# A nanobody against a DUF4404 protein

The target was a DUF4404 domain-containing protein from Methylococcaceae: MAEKEVSEALFKLRTEVEKLEQGHPELRNKLEGLLEKLENRFEAGADGQHLQLVDEVRETVERFEVEHPTATAVVAEFLQVLSSIGV

The starting nanobody was: QVQLVESGGGSVQAGGSLRLSCAASGSTSSINAMAWFRQAPGKGREGVAVILDGDPLDDAVKGRFTISQDNAKNTLYLQMNSLKPEDTAMYYCAARDRSRGGYIVIRPRLYDYWGQGTQVTVSS

The site lay mostly on helices, spanning target residues E3 to E18 and E36 to H50. Numbering runs sequentially along each chain, without an antibody numbering scheme. All structures and outcomes came from computation, and none from experiment. Every substitution was made in the binder, and each variant was compared with the parent sequence, the best design up to that point.

## The CDR3 and CDR2 loops

The first variant combined R to Y at position 107 with R to D at position 109, both in CDR3, and came out behind in the prediction. Neither it nor the starting design could be placed reliably on the target. Losing positive charge may have been unhelpful against a glutamate-rich surface.

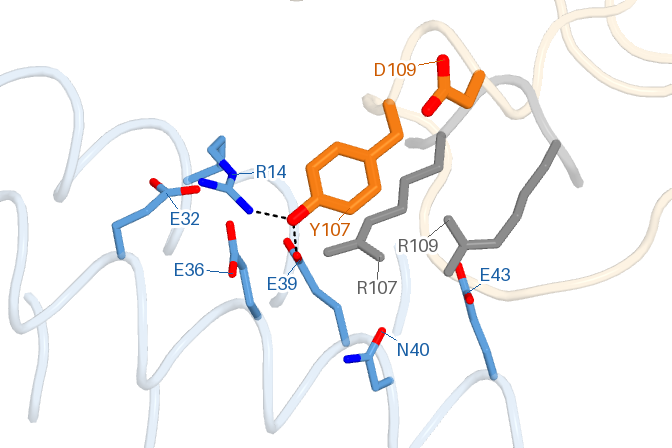
R to Y at 107 and R to D at 109 with target E39, N40 and E43, showing old side chains in gray, new ones in orange and target residues in blue. Throughout, dashed lines are the polar contacts of just the one model drawn; the text follows the consensus of the predictions, so the two can differ.

With Y to W at position 103 in CDR3, predicted binding was about the same. The larger aromatic ring left the binding arrangement uncertain, and the substitution was not kept.

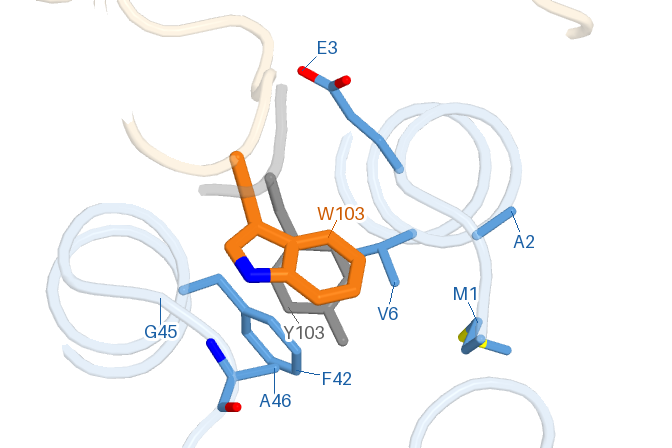
Y to W at 103, with target E3, V6 and F42.

V to T at position 105 together with I to L at position 106 also came out level in the prediction. These CDR3 substitutions added a hydroxyl and moved a side-chain branch, but the model still could not settle the nanobody's position.

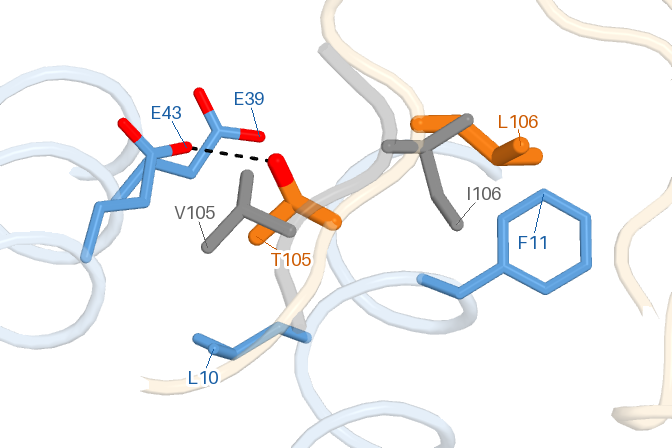
V to T at 105 and I to L at 106, with target L10, F11 and E43.

V to M at position 105 was predicted to bind much like the parent sequence. The longer, more flexible side chain produced no dependable contacts to interpret.

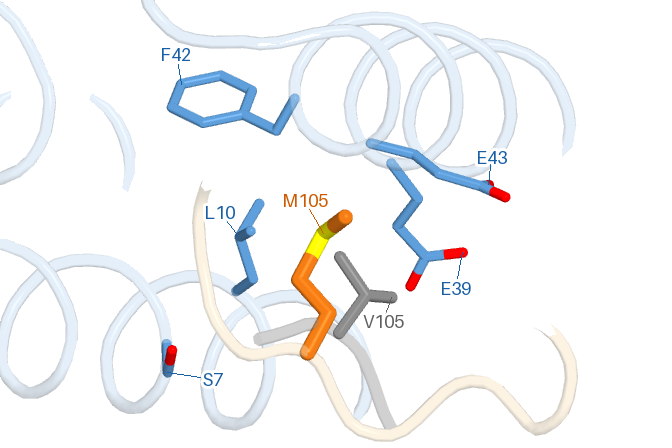
V to M at 105, with target L10, E39 and F42.

In CDR2, D to E at position 59 was expected to leave affinity roughly unchanged. It preserved the charge and extended its reach, while the docking stayed unresolved.

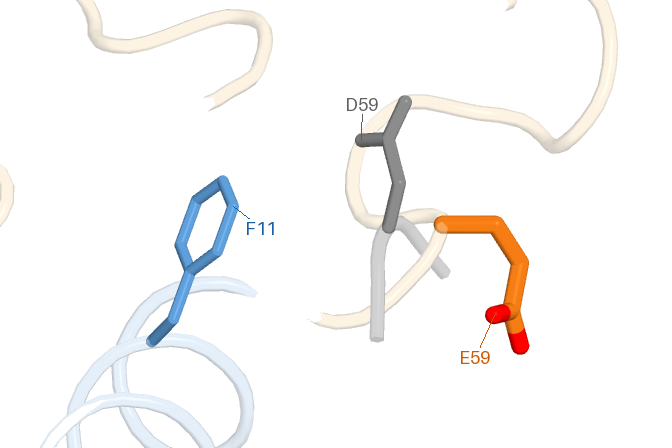
D to E at 59, with target F11.

Pairing G to I at position 102 with V to K at position 105 weakened predicted binding. Both added bulk to CDR3, but without a reliable complex neither could be singled out. The starting design remained the parent sequence.

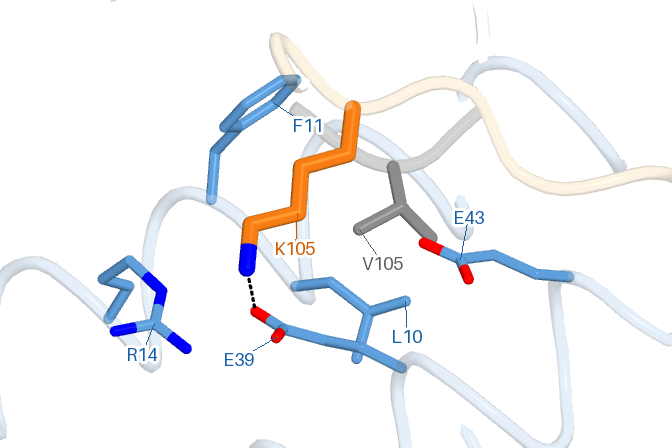
V to K at 105, with target L10, E39 and E43.

## The target face around S7 and F11

G to S at position 101 and I to V at position 104, both in CDR3, together came out ahead in the prediction, and both were carried forward. The nanobody now had a credible placement: its V104 formed a backbone hydrogen bond with target S7, while its S101 only grazed target E43. Serine restricts the backbone more than glycine and valine is smaller than isoleucine, so either might have helped the loop settle.

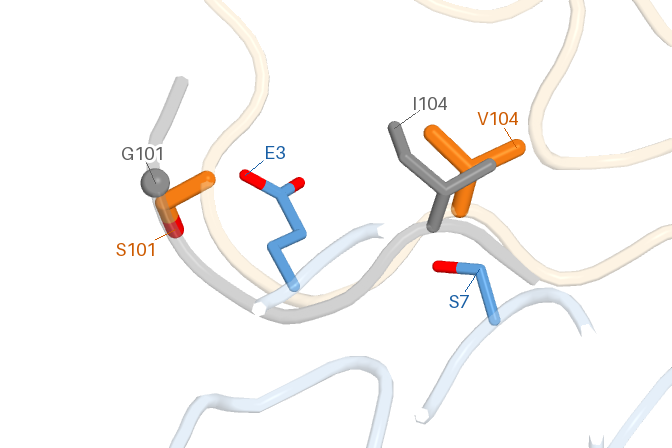
G to S at 101 and I to V at 104, with target E3 and S7.

D to S at position 58 in CDR2 left predicted binding about level and was not retained. The aspartate had made a backbone hydrogen bond with target E8 and a salt bridge with K12, whereas serine rested against target F11. Elsewhere, binder D55 gained a salt bridge with target K4, V105 shifted from target E39 toward L10, and V50 lost touch with F11. Gains and losses may have cancelled.

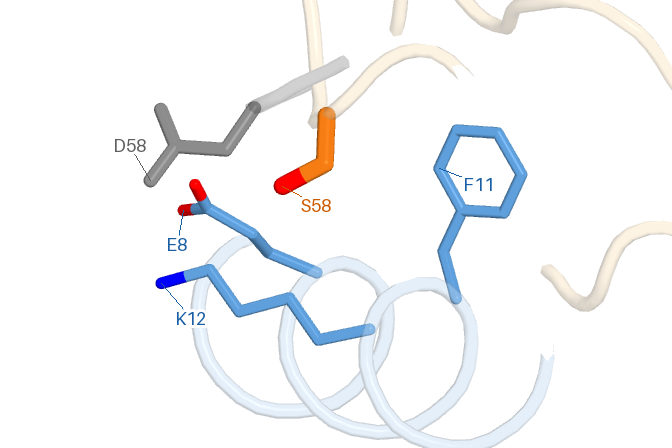
D to S at 58, with target E8, F11 and K12.

I to L at position 106, this time alone, was predicted to bind worse. Isoleucine had lain against target F11, and with leucine the placement became unreliable. Since the two are equal in size, shape probably mattered. The earlier neutral result with leucine came from a parent sequence with no settled interface to lose.

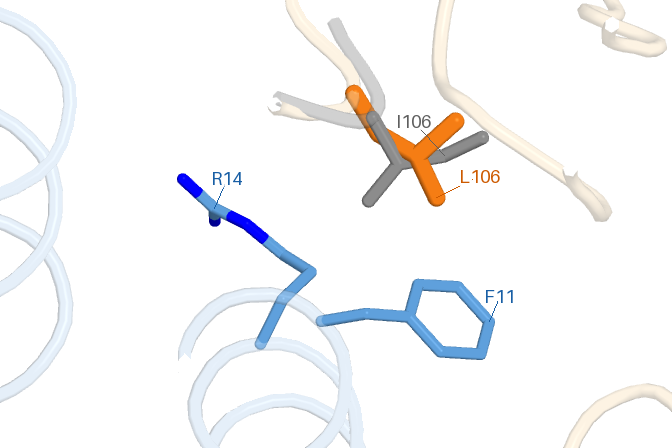
I to L at 106, with target F11 and R14.

## The acidic patch around E39 and E43

V to T at position 105, also now alone, strengthened predicted binding and entered the parent sequence. Valine had touched target E39 and E43. Threonine gave up E39 but stayed against E43 and hydrogen bonded to it. A similarly shaped side chain with a hydroxyl plausibly suited that carboxylate, a benefit that may have been hidden earlier, when it was paired with leucine in an unsettled complex.

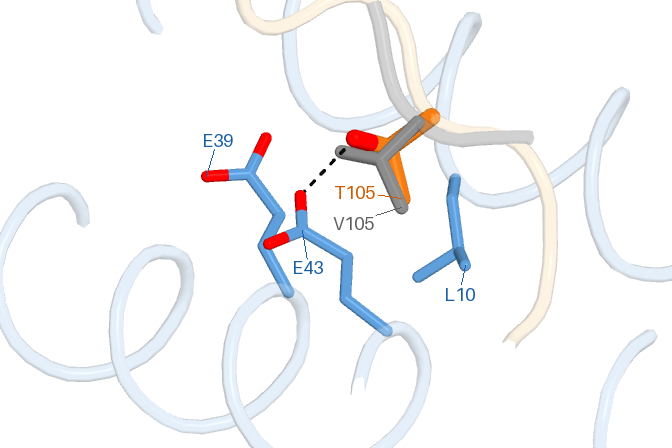
V to T at 105, with target L10, E39 and E43.

After V to Y at position 104, the nanobody was less likely to bind, by the model. Valine's backbone hydrogen bond with target S7 gave way to an uncertain placement. A large ring may not have fitted where the loop ran so close to the helix.

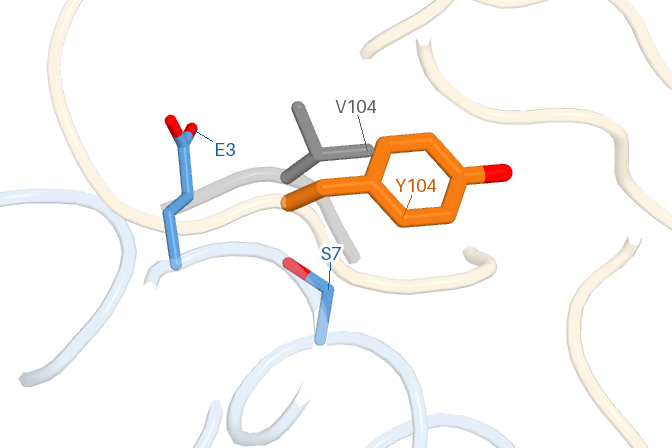
V to Y at 104, with target E3 and S7.

T to G at position 105 combined with R to S at position 107 came out far behind in the prediction. Threonine had hydrogen bonded to target E43, while arginine had formed salt bridges with E39 and E43 and a hydrogen bond with N40. The variant could not be docked convincingly. Stripping both side chains probably undid the hold on this patch, though their separate shares were unknown.

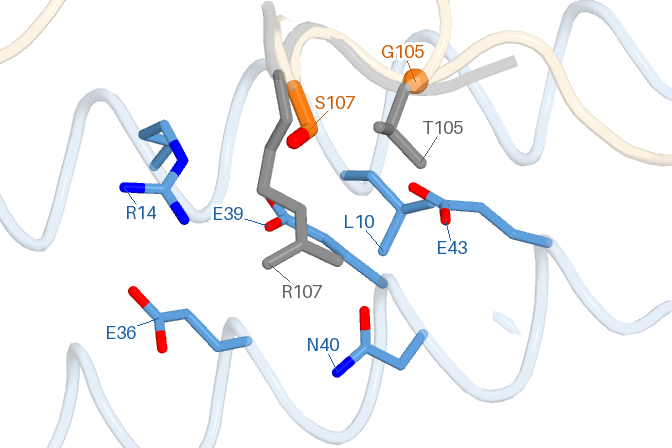
T to G at 105 and R to S at 107, with target E39, N40 and E43.

Back in CDR2, D to S at position 58 was tried on the updated parent sequence, and predicted binding again hardly moved. Serine hydrogen bonded to target E8 and touched K12, while binder D59 lost contact with target F11. Removing aspartate sacrificed the K12 salt bridge but relieved a like-charge approach to E8, perhaps an even trade. Aspartate stayed.

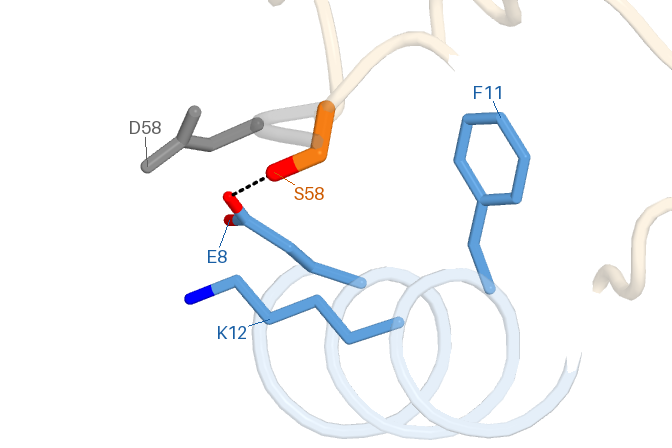
D to S at 58, with target E8, F11 and K12.

L to A at position 110 in CDR3 was expected to enhance affinity and was adopted. Leucine had pressed against target E43, which alanine scarcely reached. Less contact does not itself explain a gain, but withdrawing a hydrophobic group may have left that carboxylate more room for polar partners.

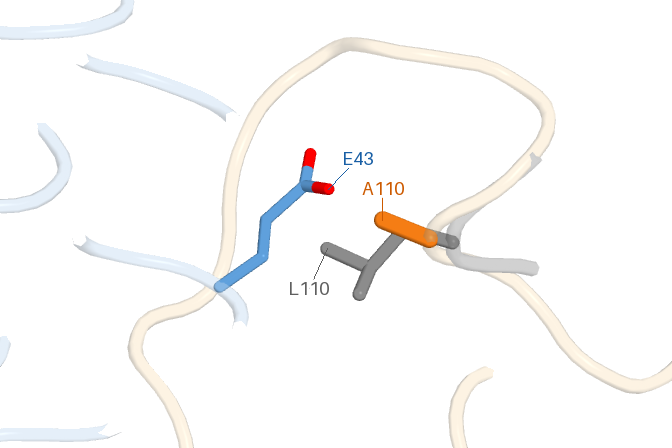
L to A at 110, with target E43.

## The F11 contact and the flanks of the site

V to L at position 50 in CDR2 was predicted to bind better and joined the parent sequence. Valine had only brushed target F11, whereas leucine sat against it. The extra reach probably improved hydrophobic packing with the aromatic ring.

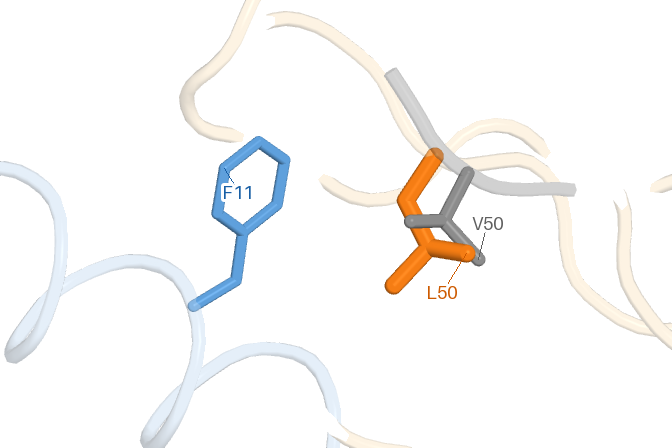
V to L at 50, with target F11.

R to H at position 107 made little difference to predicted binding, so arginine was retained. Histidine lost the salt bridges with target E39 and E43 and the hydrogen bond with N40, but still touched E39 and hydrogen bonded to E36. Binder R109 exchanged its hydrogen bond with N40 for packing against N40 and E43. Alternative polar contacts could apparently replace those salt bridges.

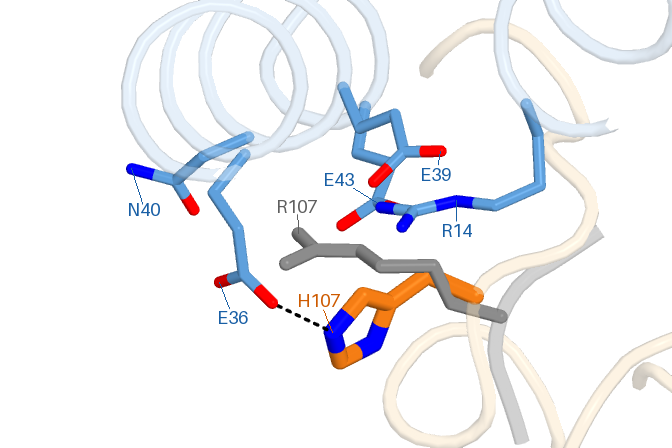
R to H at 107, with target E36, E39, N40 and E43.

L to I at position 57 in CDR2 finished even in the prediction and was set aside. Isoleucine kept leucine's contacts with target K4 and E8 but not S7. Binder D58 traded its backbone hydrogen bond with E8 for contact with F11, and binder K62 approached the like-charged target K19. The position seemed tolerant of either branching pattern.

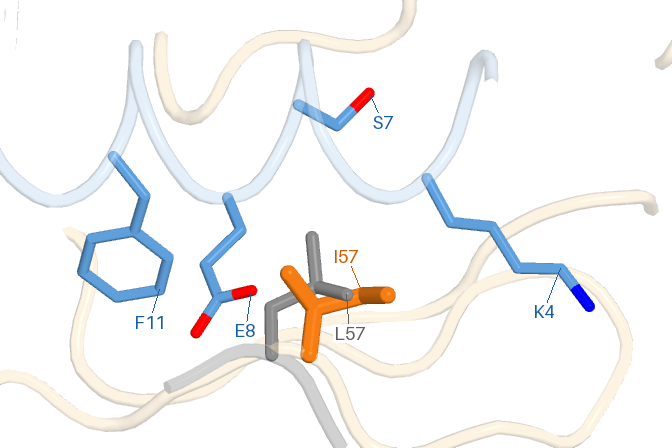
L to I at 57, with target K4, S7 and E8.

G to H at position 102 made predicted binding much weaker. Glycine had lain lightly against target E3 and the stretch from F42 to G45, while histidine contacted only E3. Binder S101 gained a hydrogen bond to the F42 backbone and contact with E43, but binder Y103 lost its backbone-to-backbone hydrogen bond with F42. Added bulk probably displaced the loop, consistent with the earlier setback involving isoleucine here.

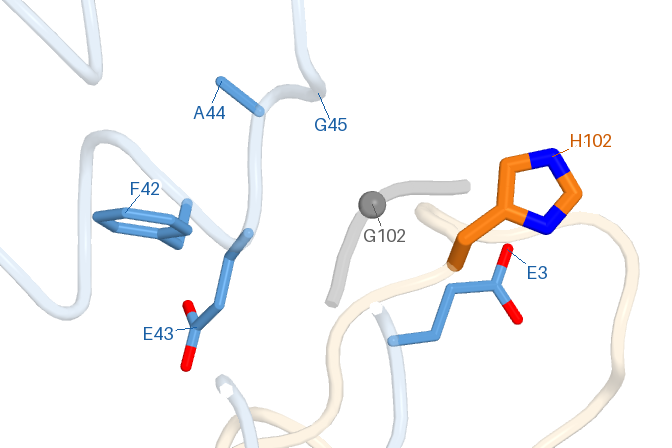
G to H at 102, with target E3, F42 and E43.

## The whole interface

The best design overall was: QVQLVESGGGSVQAGGSLRLSCAASGSTSSINAMAWFRQAPGKGREGVALILDGDPLDDAVKGRFTISQDNAKNTLYLQMNSLKPEDTAMYYCAARDRSRSGYVTIRPRAYDYWGQGTQVTVSS

It carried L50, S101, V104, T105 and A110. It came out far ahead of the start in the prediction, although its modelled interface was only moderately confident.

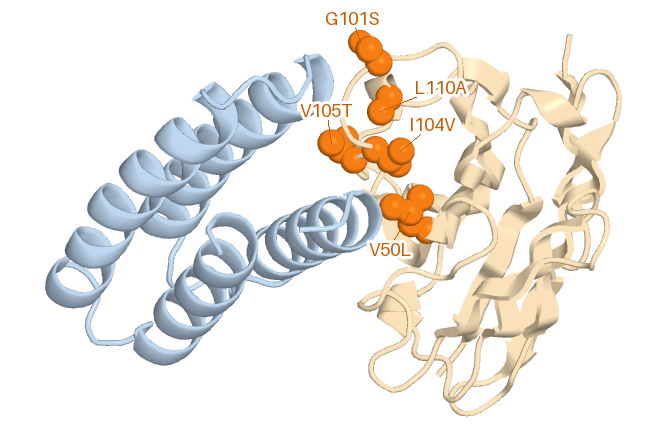
The final complex, with the target in pale blue, the binder in pale orange and side chains differing from the start as orange spheres.

The predictions favored hydrophobic cover for target F11, with leucine at binder position 50 and isoleucine at 106. They also favored a compact CDR3, with G102 and the jointly introduced S101 and V104. This arrangement allowed backbone hydrogen bonds from V104 to target S7 and from Y103 to target F42, with the tyrosine also lying against E3, V6 and A46.

At the target's acidic patch, the model preferred a hydroxyl at binder position 105 and a small side chain at 110. Binder R107 and R109 supplied salt bridges and hydrogen bonds there, although histidine served about as well at 107. Positions 57 and 58 tolerated the modest changes tried.

The changes to avoid, by these predictions, were bulk at 102 or 104, leucine at 106, shrinking 105 and 107 together, and replacing the arginines at 107 and 109 with tyrosine and aspartate.